Antibody Fv variants against a putative DUF2513 protein

The target is a putative DUF2513 protein from Rhodobacterales, possibly a single domain of it.

Target sequence (residues cited without a prefix): MAEMAMWGIDMRRDDELIRKYMFEMEDAPEWVVWFMPDEGDEEGEAKYYHLRLLADEGFLQETGPNGCNFRITNAGHDFIGMMRDEGLWKQMKIRASTVVPRYGLRLLFEVGNAIVRNRLAELGVPLD

Starting Fv (heavy chain H: and light chain L:, each numbered sequentially): VH: EVQLVESGGGLVQPGGSLRLSCAASGFTLSDYFMSWVRQAPGKGLEWVATISDGGSLKYYLDSVKGRFTISRDSSKNTLYLQMNSLRAEDTAVYYCAPENYKLSFYWGQGTLVTVSS VL: DIQMTQSPSSLSASVGDRVTITCKASQNIYKEVAWYQQKPGKAPKTLIYLATNLQTGVPSRFSGSGSGTDFTLTISSLQPEDFATYFCLQTYSTSYTFGQGTKVEIK

Structure prediction before any mutation:
Amino acid sequence: MAEMAMWGIDMRRDDELIRKYMFEMEDAPEWVVWFMPDEGDEEGEAKYYHLRLLADEGFLQETGPNGCNFRITNAGHDFIGMMRDEGLWKQMKIRASTVVPRYGLRLLFEVGNAIVRNRLAELGVPLD
Amino acid sequence: EVQLVESGGGLVQPGGSLRLSCAASGFTLSDYFMSWVRQAPGKGLEWVATISDGGSLKYYLDSVKGRFTISRDSSKNTLYLQMNSLRAEDTAVYYCAPENYKLSFYWGQGTLVTVSS
Amino acid sequence: DIQMTQSPSSLSASVGDRVTITCKASQNIYKEVAWYQQKPGKAPKTLIYLATNLQTGVPSRFSGSGSGTDFTLTISSLQPEDFATYFCLQTYSTSYTFGQGTKVEIK
């Protein structure tokens, strides 16, 4: 994309920015949040990049005639719930990184689901 | 082959500083959560600090917050612990410990820090 | 922080004895406990991970049990090489906590 070439740096996913932006989305008073970075705004460009990654994986939905309108999906709300638990978030990252060193957001979410399912089984809750 | 070599320990006076290093080989250190764990002579194990695989999360034992800094240099595949304002109770063997998906540590051999007048 | 209360702090036993060591967590930590063995002058080594799973290369006389708050390490028939100090560790929270250790000595 032209945006990454213009910056002269590698744009990489930052999982703490993923958490930050999802928390900001959940805490926002609006149900749909419009966001488009100004040209040359490195922080805004990084935010937009992360919002697009979340949308690519179905945790946000990008809408509007020109895009840039974001809402949290149901899966996004589930993911936020995991992110707010610091211990669970840590465990998700540890387990995902051991399986695939450069894991994606979908794998991270599925690892979180697996941890929660195992905890339910340990409490005696039927899973099937 | 996985190896962890801790270094930088020694004798230091109270209030002094030391920087511990843990050189890793056989794996990419930045792909793992990395911890420092210490053991005072004749005592039990005490977790000190952890840095996340991305380096953006750092956790510390309450008694070392503000005095110790965990960091790493990915180009050298090396973990660090900067220890400032050292106290006698910081005297211990310090272990470098990666954490795997089994939520358990792999341990180095340790480096001794002695804080004594 | 989650407290891990390990007992006993020491015990004396003979070769062939069954040894039981316990850890109690101050809150539910599911199965997020590991057990370590440490011999004098050596780094600890993993015996049990996730409360019940035997680490590769560890003899089958070692076993772990428990979930929630109460955890147990058992040595079914103590061998001469098992005289060591044993630690539990919780990794559930972001502030890791060890039990205070159990020294197993020859009687």
């Amino acid at each position: 994309m032209a945006e990454m070439a213009m910056w002269g740096i590698d744009m990489r996913r930052d999982d703490e920015l993923i958490r930050k932006y999802m928390f900001e989305m959940e805490d926002a008073p609006e149900w749909v949040v419009w966001f488009m970075p100004d040209e040359g705004d490195e922080e805004g460009e990084a935010k937009y990049y992360h919002l697009r990654l979340l949308a690519d994986e179905g945790f946000l939905q990008e809408t509007g005639p020109n895009g840039c309108n974001f809402r949290i999906t149901n899966a996004g709300h589930d993911f936020i719930g995991m992110m707010r638990d610091e211990g669970l978030w840590k465990q998700m990252k540890i387990r995902a990184s051991t399986v695939v060193p450069r894991y994606g957001l979908r794998l991270l979410f599925e690892v979180g689901n697996a941890i929660v399912r195992n905890r339910l089984a340990e409490l005696g809750v039927p899973l099937d | 082959e996985v190896q962890l070599v801790e270094s930088g320990g020694g004798l230091v006076q109270p209030g002094g500083s030391l920087r511990l290093s843990c050189a890793a080989s056989g794996f990419t250190l930045s792909d793992y959560f990395m911890s420092w764990v210490r053991q005072a002579p004749g005592k039990g194990l005490e977790w000190v600090a952890t840095i996340s695989d991305g380096g953006s999360l750092k956790y510390y034992l309450d008694s070392v917050k503000g005095r110790f800094t965990i960091s790493r240099d990915s180009s050298k595949n090396t973990l660090y612990l900067q220890m400032n304002s050292l106290r006698a109770e910081d005297t211990a063997v310090y272990y470098c410990a990666p954490e795997n998906y089994k939520l358990s540590f792999y341990w180095g051999q340790g480096t001794l820090v002695t804080v004594s007048s | 922080d989650i407290q891990m209360t390990q007992s006993p702090s020491s015990l004396s036993a003979s070769v062939g004895d069954r040894v039981t060591i316990t850890c109690k967590a101050s809150q539910n930590i599911y199965k997020e406990v590991a057990w370590y063995q440490q011999k004098p002058g050596k780094a600890p080594k993993t015996l049990i991970y996730l409360a019940t799973n035997l680490q590769t290369g560890v003899p089958s006389r070692f076993s772990g049990s428990g979930s929630g708050t109460d955890f147990t390490l058992t040595i079914s028939s103590l061998q001469p090489e098992d005289f060591a100090t044993y630690f539990c560790l919780q990794t559930y929270s972001t502030s890791y906590t060890f039990g205070q250790g159990t020294k197993v000595e020859i009687k």

All structures and binding changes here are a computational model's predictions, and none is an experimental observation.

1. What happens when the starting design receives H:L29→I in CDR-H1 and L:Y30→F in CDR-L1? Prediction: the variant comes out far ahead. The starting design cannot be placed reliably on the target, whereas now L:F30 lies against the helical residues R119 and L123. H:I29 makes no consistent contact. A nonpolar ring plausibly suits leucine and the hydrocarbon stem of arginine, but neither mutation is tested alone. Both are kept in the best design so far.

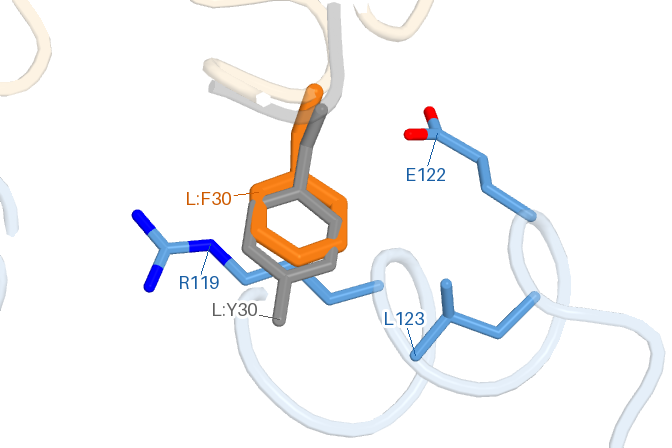
L:Y30→F beside R119, E122 and L123, with the old side chain gray, the new one orange and target residues blue. Only one of the repeated predictions is pictured each time, with dashes for its possible hydrogen bonds; some don't hold up in repeat predictions, and the text doesn't count them.

2. How does L:E32→L in CDR-L1 fare? Prediction: the modelled interaction gets much weaker. L:E32 forms salt bridges with R95 and R119, and with leucine the model finds no dependable binding arrangement. An uncharged side chain cannot pair with these arginines, which probably explains the loss. Glutamate stays.

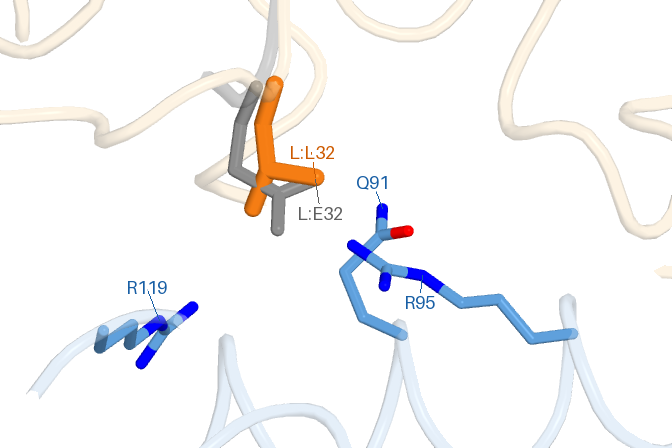
L:E32→L near Q91, R95 and R119, overlaid on the earlier design's pose.

3. What does L:T94→P do in CDR-L3? Prediction: it is expected to hurt badly. L:T94 rests against E86 and hydrogen-bonds to K90 through its backbone, while the proline variant has no reliable placement. Proline restricts the backbone and may force the loop out of the shape these contacts need. Threonine is retained.

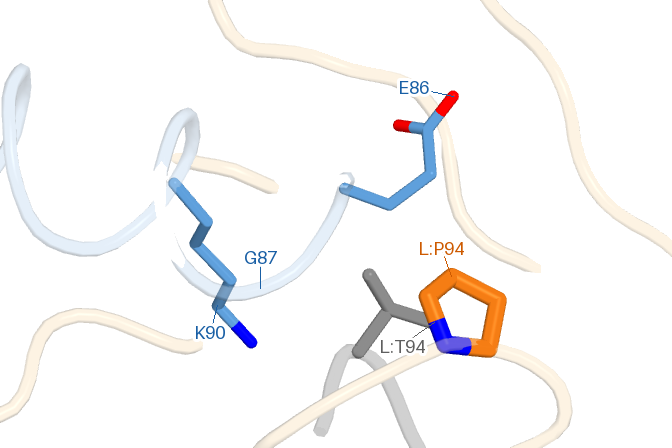
L:T94→P with E86, G87 and K90.

4. What is the effect of L:F30→T? Prediction: the variant falls far behind. The phenylalanine covers R119 and L123, and without it the position of the Fv becomes uncertain. Threonine is likely too short and polar to replace the ring, so the mutation is dropped.

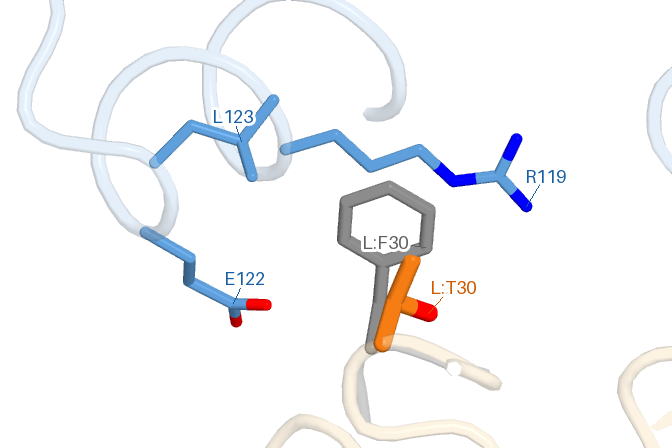
L:F30→T near R119, E122 and L123, superimposed on the earlier design's pose.

5. What follows from H:N100→S in CDR-H3 together with L:S93→G in CDR-L3? Prediction: the modelled interface improves. H:N100 packs against T98 and hydrogen-bonds to it, whereas serine only grazes it. L:S93 has no lasting contact, and glycine brushes K90. Elsewhere, H:Y32 settles against S97 and the H:Y101 backbone gains a hydrogen bond to T98. Smaller residues may let their neighbors fit better, though the credit cannot be divided. Both mutations are carried forward.

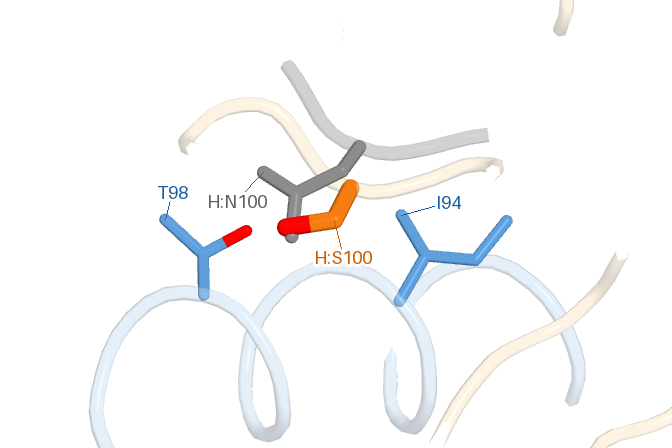
H:N100→S beside I94 and T98.

6. How does L:T91→N in CDR-L3 compare with the best design so far? Prediction: the two come out about level. Either residue hydrogen-bonds to the target's Q91 through the backbone, which presumably makes this exchange of small polar side chains unimportant. Threonine remains.

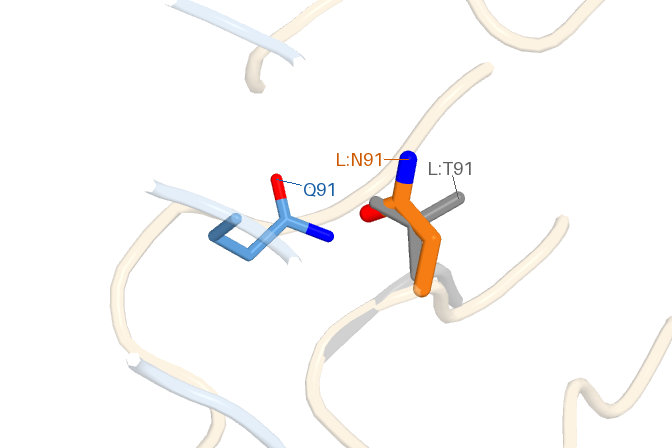
L:T91→N next to the target's Q91.

7. What do L:F30→E and L:E32→R do together? Prediction: the modelled interface deteriorates sharply. Beforehand, L:F30 lies across R119, E122 and L123, while L:E32 touches Q91 and pairs with R95 and R119. Afterwards, no convincing complex emerges. Losing the ring and placing a positive charge among arginines could each contribute. Neither mutation is kept.

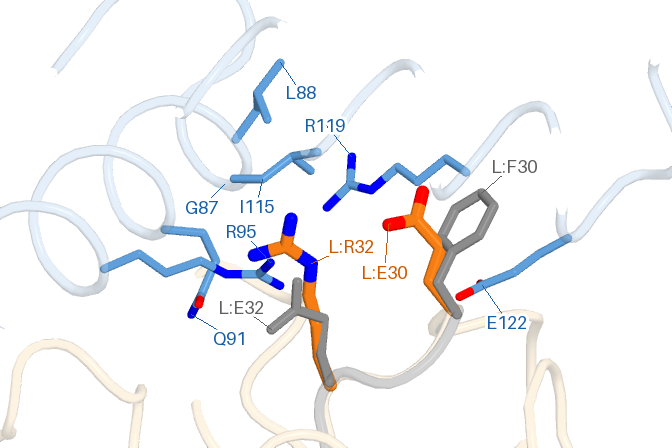
L:F30→E and L:E32→R overlaid on the earlier design's pose, with target residues including Q91, R95, R119 and E122.

8. What comes of H:E99→F in CDR-H3? Prediction: the effect is strongly negative. The glutamate packs against I94, but phenylalanine hardly reaches it. A hydrophobic neighbor evidently does not guarantee a fit for a rigid ring, although this contact alone does not explain so large a drop. Glutamate is retained.

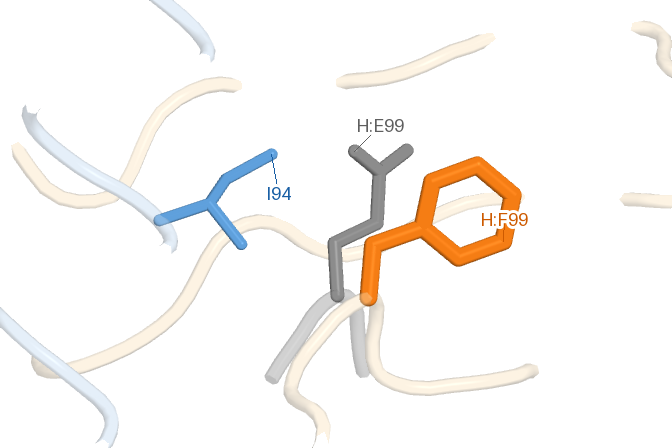
H:E99→F beside I94.

9. What is the result of L:G93→D? Prediction: the modelled interaction is essentially unchanged. Glycine skims K90, and aspartate has no persistent partner. Meanwhile K90 gains a salt bridge with H:E99 and loses its hydrogen bond with L:Y96, changes that may offset each other. Glycine stays.

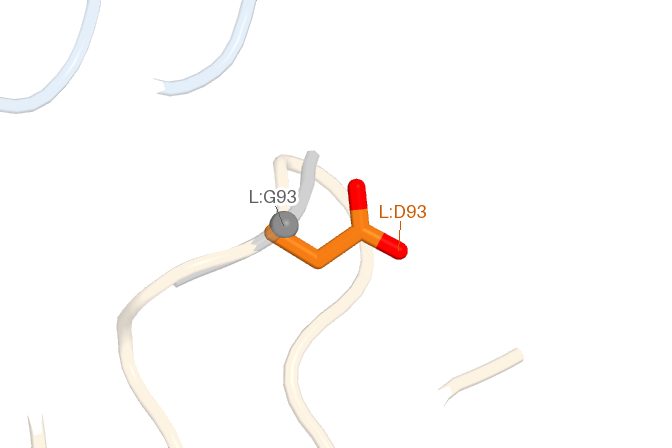
L:G93→D, with no target residue near enough to be drawn.

10. How does the design respond to H:Y101→P in CDR-H3? Prediction: it comes out behind. Tyrosine hydrogen-bonds to Q91, lies along R95 and T98, and makes a backbone hydrogen bond to T98. Proline keeps only the packing against T98. It probably lacks the reach to span this helix, and it has no backbone NH to donate. The mutation is discarded.

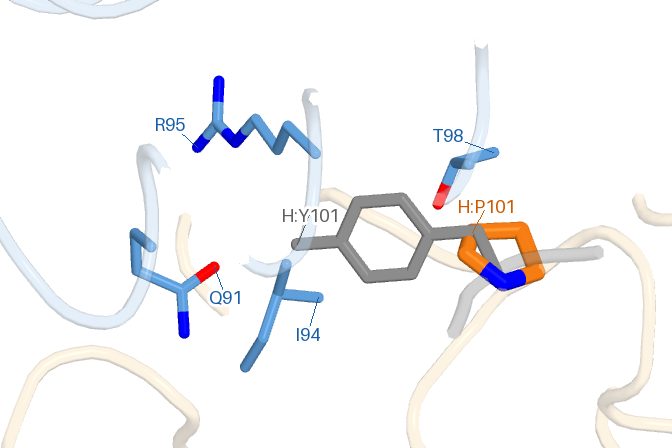
H:Y101→P with Q91, I94, R95 and T98.

11. What happens with L:Y92→T in CDR-L3? Prediction: the modelled interaction weakens greatly. L:Y92 packs against R119, while threonine makes only glancing contact with R119 and G87. An aromatic ring offers arginine a broad surface that a short side chain probably cannot match. Tyrosine remains.

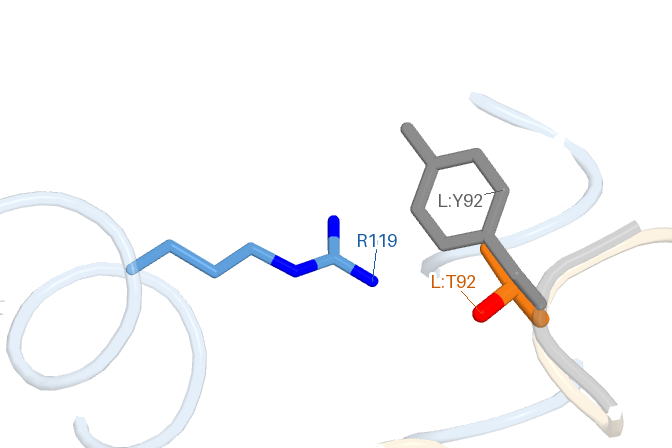
L:Y92→T beside R119.

12. How does H:D53→S in CDR-H2 turn out? Prediction: it is expected to hurt. The aspartate sits near the similarly charged D15, but forms a salt bridge with K93 and a hydrogen bond with the loop residue Y103. Serine merely brushes Y103, and H:Y32 loses its contact with S97. The lost attractions appear to outweigh any relief from repulsion, so aspartate stays.

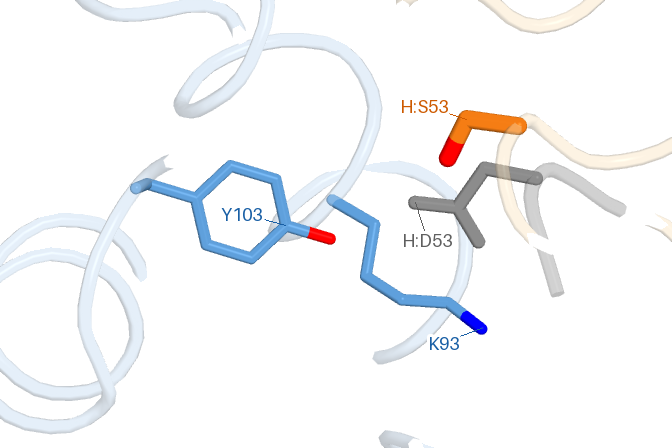
H:D53→S with K93 and Y103.

13. What does L:F30→R do? Prediction: the effect is negative, and large. Arginine forms a salt bridge with E122 and still packs against R119, but brings like charges together and gives up L123. R119 also loses its salt bridge with L:E32 and its packing with L:Y92, and L:K31 comes away from E122. A new contact between H:D31 and R102 does not compensate. As with threonine, the site seems to miss its nonpolar ring, and phenylalanine is retained.

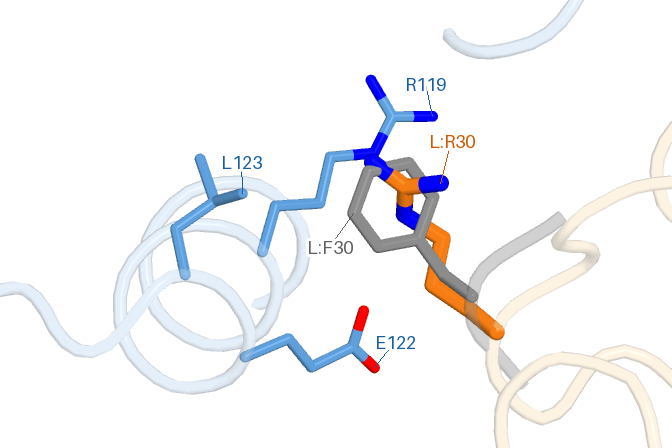
L:F30→R among R119, E122 and L123.

14. What is the outcome of H:Y32→R in CDR-H1 combined with L:F30→P? Prediction: the variant ends up far behind. H:Y32 rests on S97 and L:F30 on R119, E122 and L123, and with both replaced the model cannot settle on a complex. The other replacements of L:F30 suggest that losing this ring could be enough, so the effect of H:Y32→R is unknown. Both mutations are dropped.

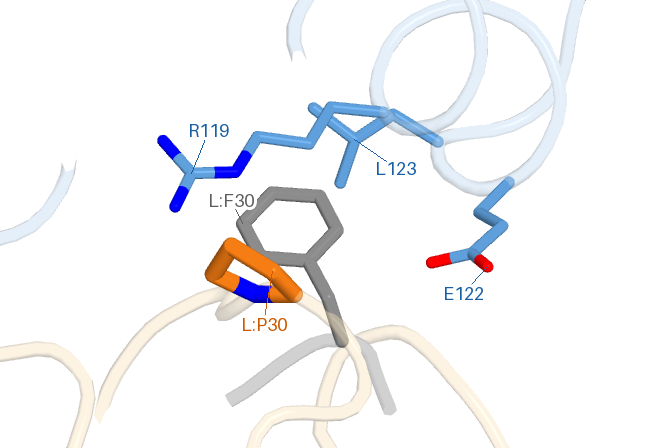
L:F30→P near R119, E122 and L123.

15. How does H:F33→Y in CDR-H1 fare? Prediction: the modelled interaction gets stronger. The ring still lies against K90 and K93 but leaves I94. In CDR-H2, H:S52 and the backbone of H:G54 gain hydrogen bonds to E16, while H:D53 moves near that same negative charge and loses its bond to Y103. The added hydroxyl has no evident partner, so the benefit may come from a shift of the neighboring loop. The mutation joins the best design so far.

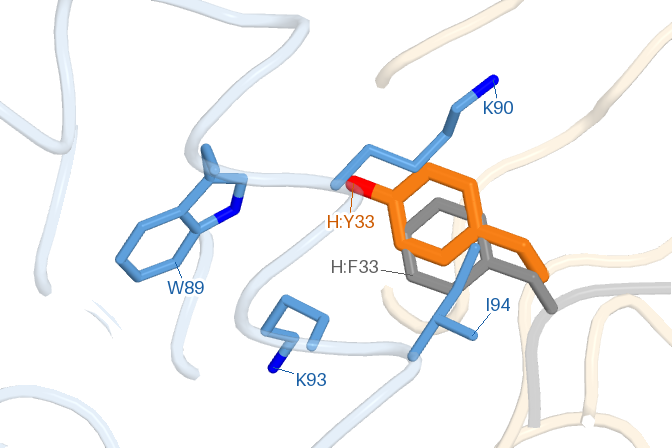
H:F33→Y with W89, K90, K93 and I94.

16. What follows from L:Y96→D in CDR-L3? Prediction: it is expected to help. Tyrosine packs against K90 and hydrogen-bonds to it, whereas aspartate forms a salt bridge with it. A complementary charge seems to serve this lysine better than the ring does here. The aspartate is carried forward.

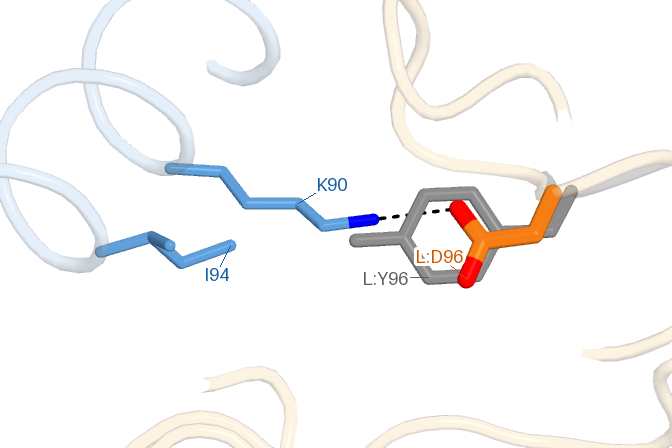
L:Y96→D beside K90 and I94.

17. What is the effect of H:S100→T? Prediction: the variant roughly ties with the best design so far. Serine lightly touches I94, while threonine hydrogen-bonds to T98, and H:K102 also comes to rest against T98. These contacts bring no clear gain, consistent with the earlier improvement when asparagine's bond to T98 was given up. Serine stays.

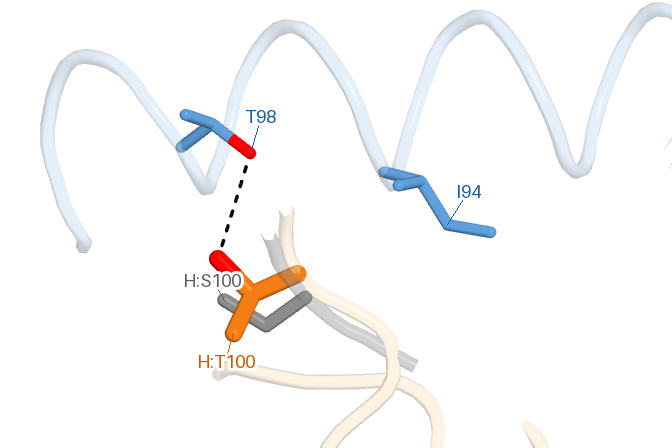
H:S100→T with I94 and T98.

The best design overall is variant 16, which carries H:L29→I, H:F33→Y, H:N100→S, L:Y30→F, L:S93→G and L:Y96→D. It comes out far ahead of the starting design in the prediction, and its interface is modelled with confidence.

Final sequence: VH: EVQLVESGGGLVQPGGSLRLSCAASGFTISDYYMSWVRQAPGKGLEWVATISDGGSLKYYLDSVKGRFTISRDSSKNTLYLQMNSLRAEDTAVYYCAPESYKLSFYWGQGTLVTVSS VL: DIQMTQSPSSLSASVGDRVTITCKASQNIFKEVAWYQQKPGKAPKTLIYLATNLQTGVPSRFSGSGSGTDFTLTISSLQPEDFATYFCLQTYGTSDTFGQGTKVEIK

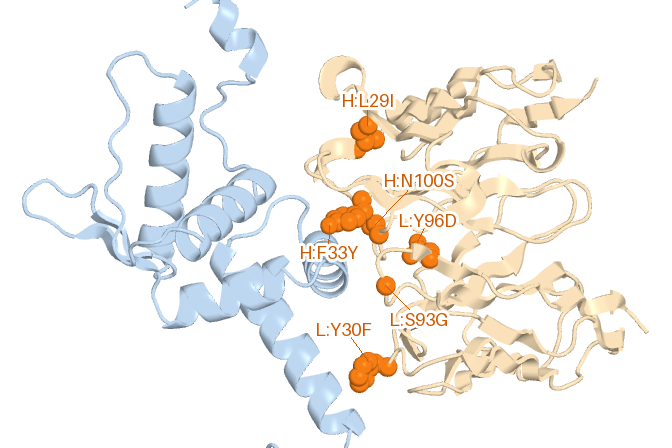
The whole final complex, with the target pale blue, the binder pale orange and side chains that differ from the start as orange spheres.

The predictions favor a binder that lies along the target's helical stretch from E86 to T98 and meets its basic residues with well-placed acids: L:D96 for K90, H:D53 for K93 and L:E32 for R95. H:E99, packed against I94, is also preferred to a phenylalanine. Aromatic rings supply much of the packing. The predictions favor phenylalanine at L:30 over R119, E122 and L123, and tyrosine at L:92 against R119, at H:101 along I94, R95 and T98, and at H:33 against K90 and K93. The small residues of CDR-H2 add hydrogen bonds to E16, and L:T94 rests on E86.

There is some freedom at L:91, L:93 and H:100, where the small polar replacements tried alone make little predicted difference. The predictions argue against removing the acid at L:32 or H:53, shrinking the ring at L:30 or L:92, bringing a positive charge next to R119, and placing proline at L:94 or H:101. A new salt bridge or hydrogen bond is no assurance of a predicted gain, especially when it costs the contacts around it.